Student: The target is a polymerase beta nucleotidyltransferase domain-containing protein from bacteria.

Target sequence: MDVDVQTEKKMKDQIIQIATQYHLQVIYAFGSRAKDALDLIEGRIECLTSTSSDLDIGVKPERPLTVEEKVEIAIFFEDLFNVPRVDVVVIPEAPIFLALEIVTGEILYKQDATYEAEYQLYIMRRAAELIPYERVKQEMILGL

Starting binder sequence: DEDEDEDEDRKARKKRIKKKVKAMDALLEALLENGDDEKGPDEGQVLLELFKKSFKRVSKVLDEGDDFDLDLFDEVADAFAAVIEVLSQ

Modelled complex:
């Protein structure tokens, strides 16, 4: 259980390296496999299950990523987690309610704790501004 | 010495914001408890749970942060209160 401390440190170091290379300020796992991904990095489990479910990763870069960079990041996490497919979402490009889901997932890496917390608040503010409009749109569609 | 006055003001603001968030968290718990009987969580309840999880996480950082943007936090707490009211209808 805690026997893989060296493996845990190596995975964390690899994540730090990819974040530094692509100037990623925060990295999240979200969706159904998020907890398992964090548990693997923290050394609580030795591998992810062999299910075919995709692993969903959200990133907040300092600057826009190219398509090539997004692909490279996805391949990195596929290799790191030994899974057949990773979907990478660049959070600033995502619809706001998806962005909210991502930032409430599991934190795999944060460059700065204060920055990460403020980014969550920023996403929450944007989401909160839009919820009343979503209610109005649904009422118009339903004829209420 | 103005730095010391600003530190005490920031402590007071942090405390006020955390009290506001705690009050909203209690209200949210009541809403989620009442909404479980008829069916699984609807989209509004999912959004409220996401906000609650974020506030809990951010509040821990607030306790430790020196340069945390308190104006943003206060603004989001106010927006969250409005969200609770919209989604409780």
């Amino acid at each position: 259980m805690d026997v893989d401390v060296q493996t845990e440190k190596k995975m964390k170091d690899q994540i730090i390296q990819i974040a530094t290379q692509y100037h990623l300020q925060v990295i999240y796992a979200f969706g159904s496999r998020a907890k398992d991904a964090l548990d693997l990095i923290e050394g609580r489990i030795e591998c992810l299950t062999s299910t075919s479910s995709d692993l969903d990763i959200g990133v907040k870069p300092e600057r826009p990523l190219t398509v090539e960079e997004k692909v490279e990041i996805a391949i990195f996490f596929e290799d790191l987690f030994n899974v057949p497919r990773v979907d990478v979402v660049v959070i600033p490009e995502a619809p706001i309610f998806l962005a909210l889901e991502i930032v409430t997932g599991e934190i795999l890496y944060k460059q700065d704790a204060t920055y990460e917390a403020e980014y969550q608040l920023y996403i929450m503010r944007r989401a909160a501004e839009l919820i009343p409009y979503e209610r109005v749109k649904q009422e118009m569609i339903l004829g209420l | 010495d103005e730095d010391e006055d600003e530190d005490e003001d920031r402590k007071a603001r942090k405390k006020r914001i955390k009290k506001k968030v705690k009050a909203m968290d209690a209200l949210l718990e009541a809403l989620l408890e009442n909404g479980d009987d008829e069916k699984g969580p609807d989209e509004g309840q999912v959004l409220l749970e996401l906000f609650k999880k974020s506030f809990k996480r951010v509040s821990k950082v607030l306790d430790e942060g020196d340069d945390f943007d308190l104006d943003l936090f206060d603004e989001v707490a106010d927006a969250f209160a409005a969200v609770i009211e919209v989604l409780s209808q």

Tutor: All the structures and outcomes we discuss are computed predictions about the interface, not measurements.

Student: What does the binder edit V86M do?

Tutor: Val86, on the binder's third helix, touches target Arg135. Predicted stability is unchanged, so the starting design remains our baseline, the best design so far. Methionine also reaches target Ile131 and Pro132, to no evident benefit.

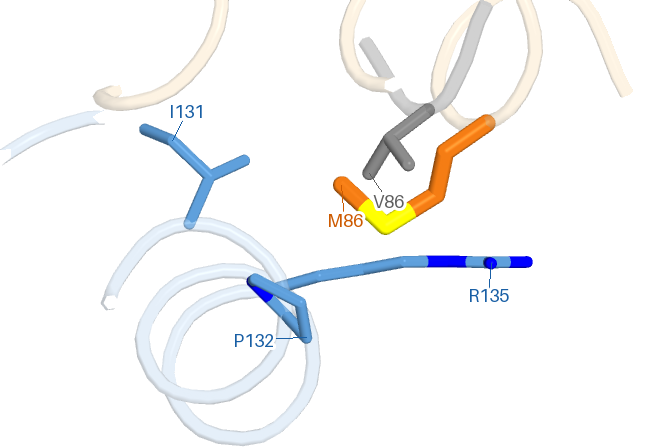
V86M, with the old side chain in gray, the new one in orange, and target Ile131, Pro132 and Arg135 in blue. These views use one predicted model apiece and draw its polar contacts as dashes; the discussion ignores those that don't recur across predictions.

Student: And L87V, next door?

Tutor: Leu87 also rests against target Arg135. The candidate is predicted to be about as stable as the baseline, which stays. Valine only grazes that arginine, suggesting the contact contributes little.

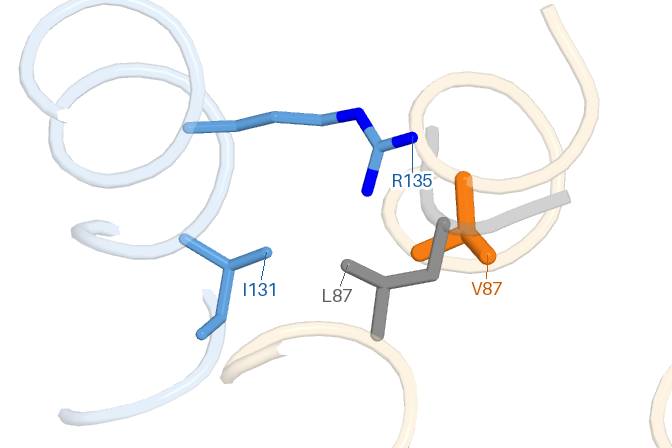
L87V beside target Ile131 and Arg135.

Student: What about F68L?

Tutor: Phe68, in the loop between the binder's second and third helices, contacts target Ala117, Glu118 and Leu121. The edit is predicted to stabilize the complex and joins the baseline. Leucine keeps only Glu118, while binder Asp67 now meets target Thr114. A smaller side chain may let the loop settle better.

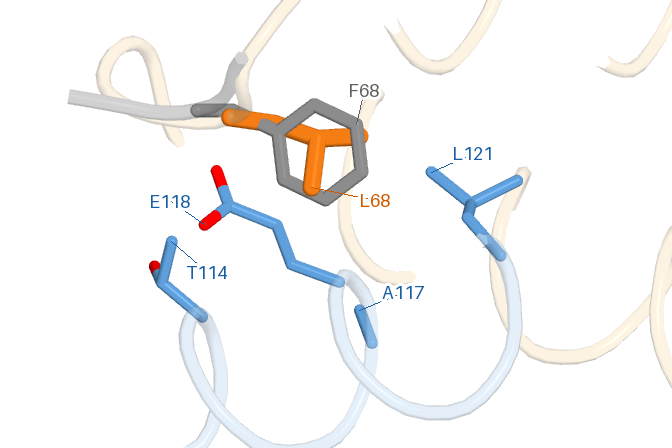
F68L with target Thr114, Ala117, Glu118 and Leu121.

Student: How do L50S, K53L, D67S and L72M fare together?

Tutor: Leu50 touches target Leu100, Glu101 and Thr104, and Lys53 hydrogen-bonds to that threonine's backbone. Asp67 hydrogen-bonds to target Thr114, and Leu72 meets target Glu118, Leu121 and Arg125. The combination is predicted to destabilize the complex greatly and is dropped. The binder can no longer be placed reliably, and no single edit can be blamed.

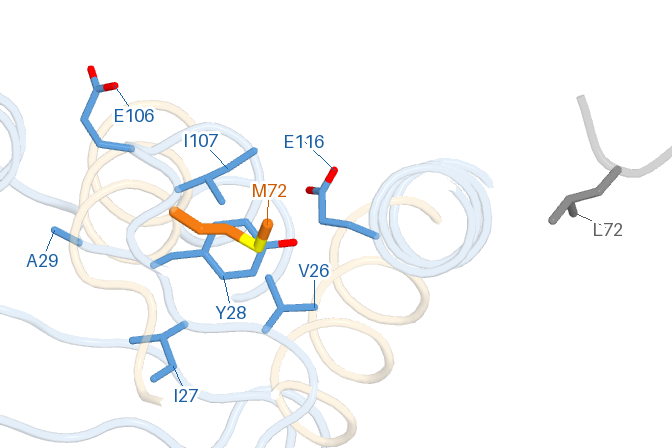
L72M, with the candidate overlaid on the earlier pose, near target Val26, Ile27, Tyr28, Ile107 and Glu116.

Student: What happens with V76Y?

Tutor: Val76, on the third helix, sits against target Leu121, Met124 and Arg125. Strong destabilization is predicted, so valine stays. Tyrosine loses Arg125, and binder Phe55 loses target Met124. The ring is probably too bulky here.

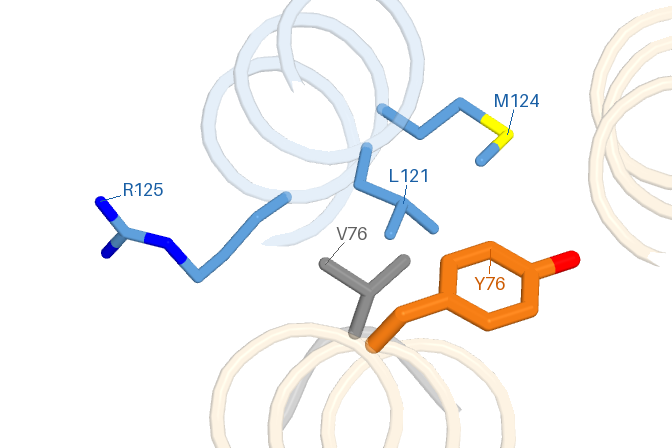
V76Y against target Leu121, Met124 and Arg125.

Student: And A79P?

Tutor: Ala79 just brushes target Ala128. This edit is predicted to destabilize the complex severely and is discarded. Proline contacts target Ala128 and Glu129, but it lacks a backbone amide hydrogen and likely distorts the third helix.

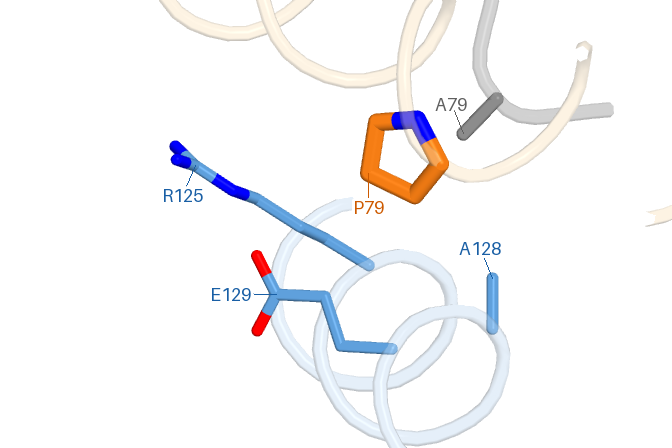
A79P near target Arg125, Ala128 and Glu129.

Student: What does L50S do alone?

Tutor: Leu50, on the second helix, lies against target Leu100, Glu101 and Thr104. The prediction is essentially neutral, and the baseline stands. Serine retains only Leu100, so the other two contacts seem dispensable, and this edit alone cannot explain the earlier combination's result.

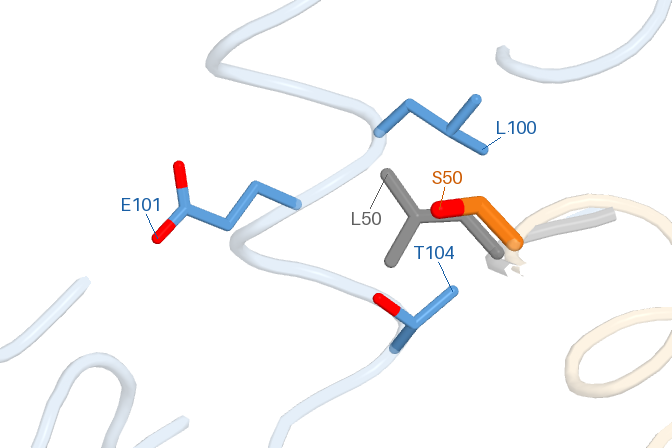
L50S with target Leu100, Glu101 and Thr104.

Student: How about K22E, G40T, G65R and F80V?

Tutor: Binder Lys22 is on the first helix, Gly40 and Gly65 are in loops, and Phe80 is on the third helix. None touches the target consistently. Together the edits are predicted to stabilize the complex greatly, and all enter the baseline. Arg65 forms a salt bridge with target Asp112 and a hydrogen bond with target Thr114. Val80 skims target Ala128, while Glu22 and Thr40 make no lasting contact. The charge pairing is a plausible cause, but its effect is not isolated.

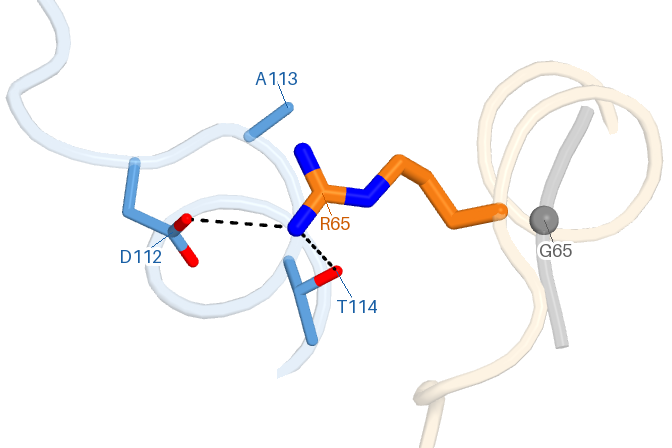
G65R with target Asp112, Ala113 and Thr114.

Student: What of L31I, V58A, R65E and V76A?

Tutor: Leu31, on the first helix, has no regular target partner. Val58 contacts target Ala117 and Leu121, Arg65 engages target Asp112 and Thr114, and Val76 meets target Leu121, Met124 and Arg125. The set is predicted to destabilize the complex and is rejected. Ala58 loses Ala117, Ala76 loses Met124, and Glu65 only brushes target Ala113 and Thr114. Reduced packing or the lost salt bridge could be responsible.

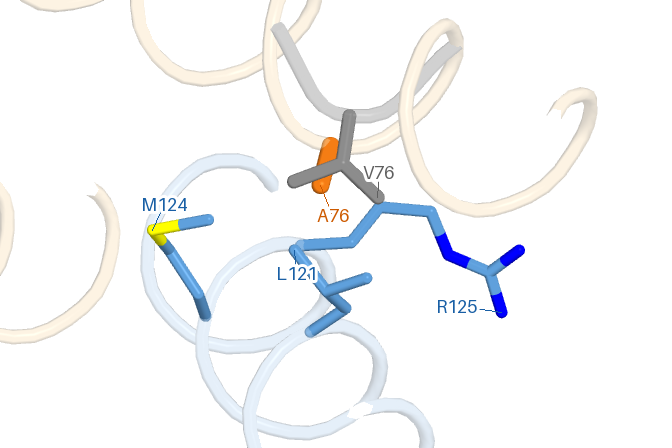
V76A beside target Leu121, Met124 and Arg125.

Student: And E43Q?

Tutor: Glu43, on the second helix, has no persistent target contact. Predicted stability holds level, so the baseline stays. Glutamine reaches target Phe97 while binder Phe51 loses target Ala128, perhaps an even trade.

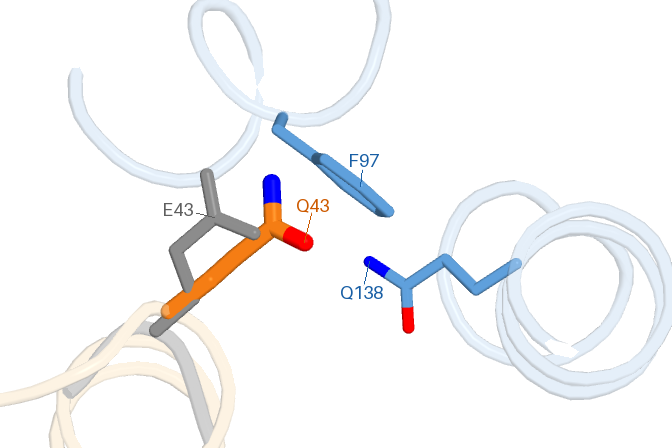
E43Q near target Phe97 and Gln138.

Student: What does V86M do on this baseline?

Tutor: Here Val86 has no consistent target partner. Again the edit is predicted to be neutral and is not kept. Methionine touches target Ile131, Pro132 and Arg135, with a backbone hydrogen bond to the arginine, so extra contact here appears to offer little.

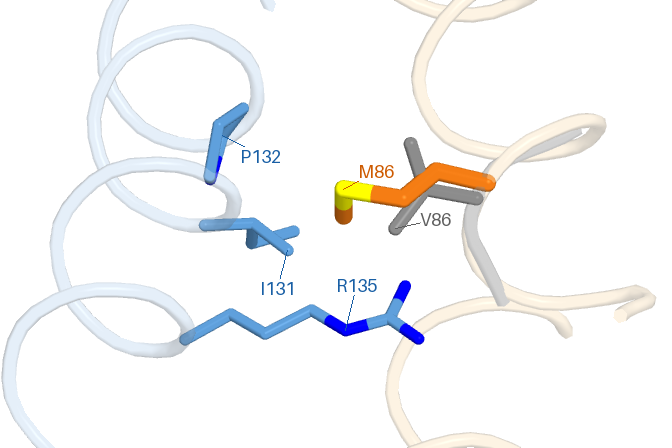
V86M with target Ile131, Pro132 and Arg135.

Student: How does L47S fare?

Tutor: Leu47, on the second helix, nestles against target Phe97 and Ile131. The edit is predicted to destabilize the complex sharply, so leucine stays. Serine holds neither contact, probably being too small and polar to cover this hydrophobic patch.

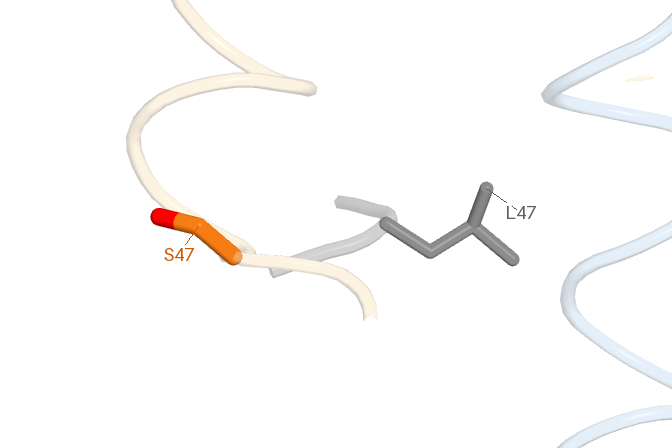
L47S, with the old binder overlaid on the new pose and no target residue near enough to draw.

Student: What about L50Q, K53L, S54Q and L68K?

Tutor: Leu50 touches target Leu100 and Glu101, and Lys53 bonds to the backbone of target Thr104. Ser54 hydrogen-bonds to target Gln120 and touches target Met124, while Leu68 meets target Glu118. A large destabilization is predicted, and the candidate is dropped. No dependable bound arrangement emerges. K53L appears in both candidates with this problem, making it a suspect without proving it responsible.

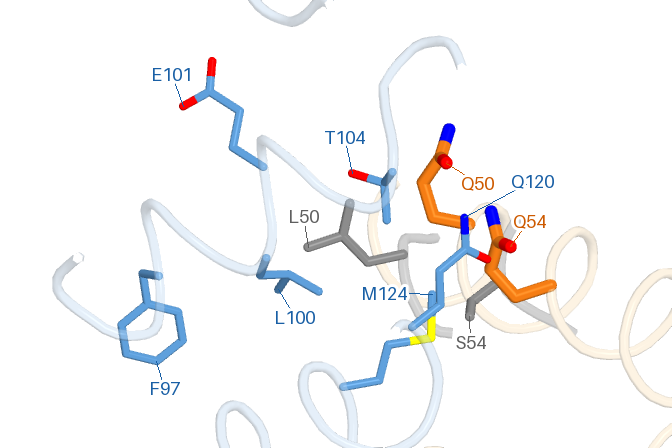
S54Q and L50Q with target Phe97, Leu100, Glu101, Thr104, Gln120 and Met124.

Student: And V83A?

Tutor: Val83, on the third helix, contacts target Ala128 and Pro132. The complex is predicted to be similarly stable, and the baseline holds. Alanine touches target Ala128 and Ile131, while binder Val86 picks up target Ile131 and Pro132, possibly compensating.

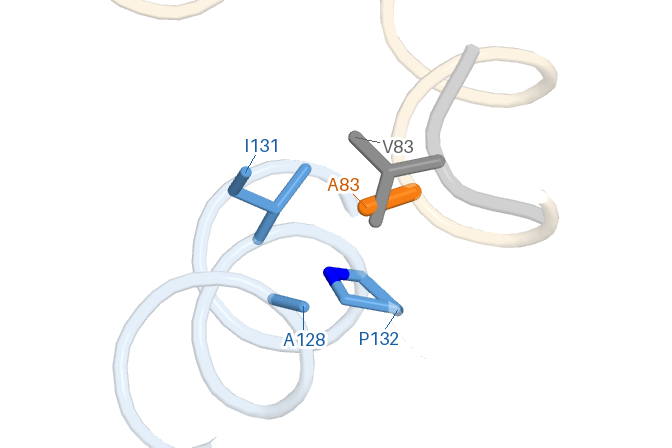
V83A beside target Ala128, Ile131 and Pro132.

Student: What does V58A do by itself?

Tutor: Val58, on the second helix, rests on target Ala117 and Leu121. Trimming it is predicted to destabilize the complex, so valine remains. Alanine loses Ala117, and binder Arg57 loses its hydrogen bond to the backbone of target Thr104. Valine's branches likely help seat the helix.

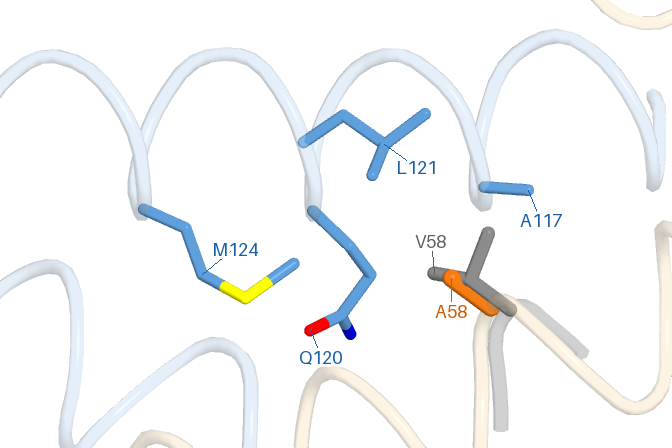
V58A with target Ala117, Gln120, Leu121 and Met124.

Student: How about E43I, F51Y, D67S and V80F?

Tutor: Glu43 has no regular target partner, while Phe51 sits among target Leu100, Met124, Ala127 and Ala128. Asp67 bonds to target Thr114, and Val80 grazes target Ala128. These edits are predicted to destabilize the complex heavily and are discarded. Yet Ile43 reaches target Gln138, Tyr51 hydrogen-bonds to the backbone of target Met124 and Ala128, and Ser67 preserves the threonine bond, though Phe80 makes no lasting contact. The contacts do not explain this result.

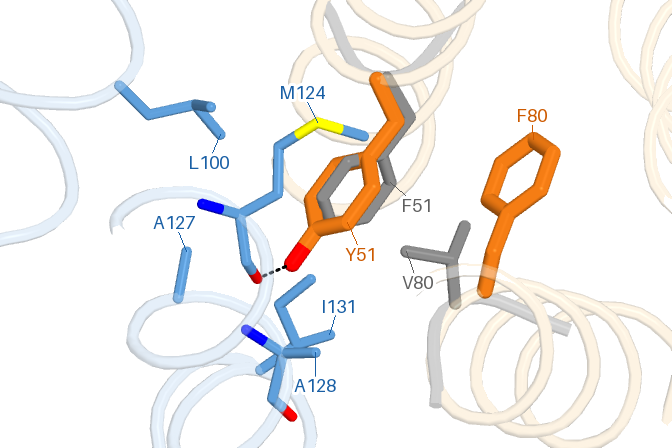
F51Y and V80F with target Leu100, Met124, Ala127, Ala128 and Ile131.

Student: What happens with V61W?

Tutor: Val61, late in the second helix, touches target Ala117. The prediction is a much less stable complex, so the baseline stays. Tryptophan adds target Gln120 and Leu121, but binder Ser54 loses its bond to that glutamine, and binder Phe51 loses target Met124. The large ring probably displaces its neighbors.

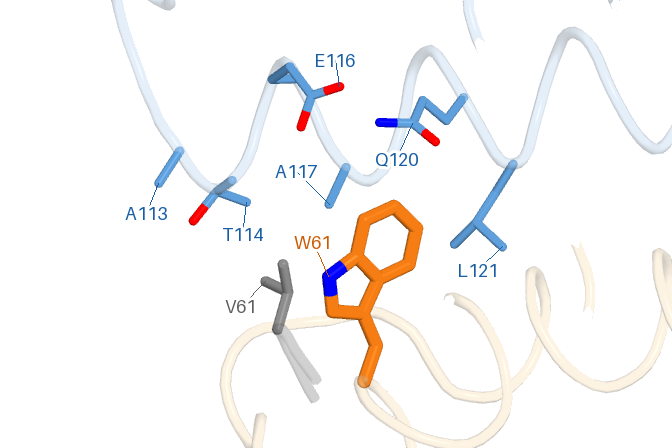
V61W near target Ala117, Gln120 and Leu121.

Student: And G44I, S54I, V58A and L72A?

Tutor: Gly44 skims target Arg135, Ser54 engages target Gln120 and Met124, Val58 meets target Ala117 and Leu121, and Leu72 touches target Glu118 and Leu121. The group is predicted to destabilize the complex and is set aside. Ile44 reaches target Ile131 and Glu134, and Ile54 gains target Thr104 but loses the hydrogen bond. Both alanines make less contact. V58A, unfavorable alone, may account for some of the loss.

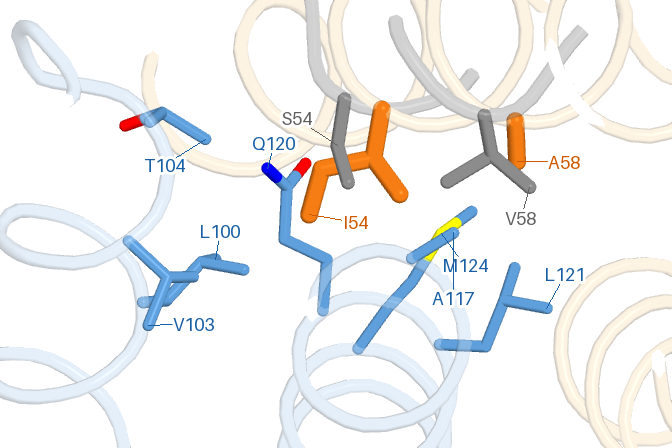
S54I and V58A with target Thr104, Ala117, Gln120, Leu121 and Met124.

Student: What does V76A do alone?

Tutor: Val76 contacts target Leu121, Met124 and Arg125. Predicted stability scarcely moves, and the baseline is retained. Alanine gives up Met124, while binder Ala79 gains target Arg125. Given the tyrosine result, this site seems to tolerate shrinking far better than added bulk.

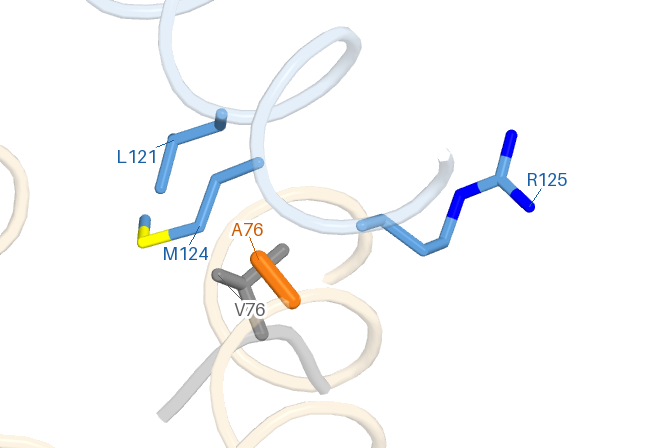
V76A against target Leu121, Met124 and Arg125.

Student: Which design is best overall?

Tutor: The one carrying K22E, G40T, G65R, F68L and F80V. Its interface is confidently modelled, and its complex is predicted to be far more stable than the starting one.

Final binder sequence: DEDEDEDEDRKARKKRIKKKVEAMDALLEALLENGDDEKTPDEGQVLLELFKKSFKRVSKVLDERDDLDLDLFDEVADAVAAVIEVLSQ

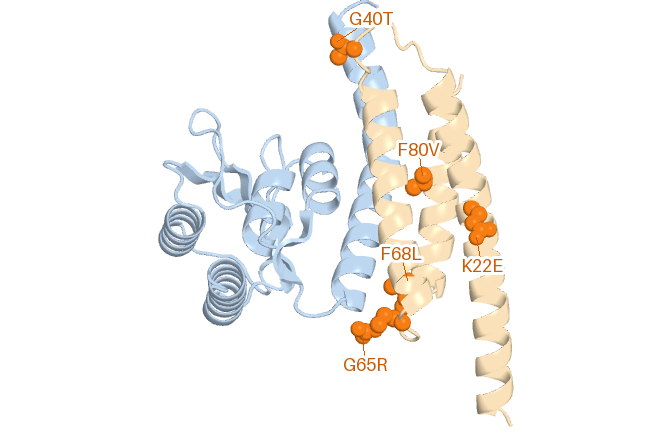
The whole final complex, with the target pale blue, the binder pale orange, and side chains differing from the start as orange spheres.

Student: So what does this target want from a binder?

Tutor: The predictions favor a closely fitted hydrophobic face on the binder's second and third helices. Single edits best support Leu47 against target Phe97 and Ile131, and Val58 against target Ala117 and Leu121. Binder Phe51, Leu72 and Val76 extend this face around target Leu121 and Met124.

Alongside it, the favored design has hydrogen-bond donors: Lys53 and Arg57 for the target backbone around Thr104, and Ser54 for target Gln120. In the binder's loop, the predictions prefer leucine to phenylalanine at 68, and probably favor a positive residue at 65 facing target Asp112, though that evidence comes only from combined edits.

They disfavor large aromatics at binder positions 61 and 76, proline at 79, serine at 47 and alanine at 58. Smaller residues are individually tolerated at 50, 76, 83 and 87, and extra contacts from 43 or 86 bring no predicted gain.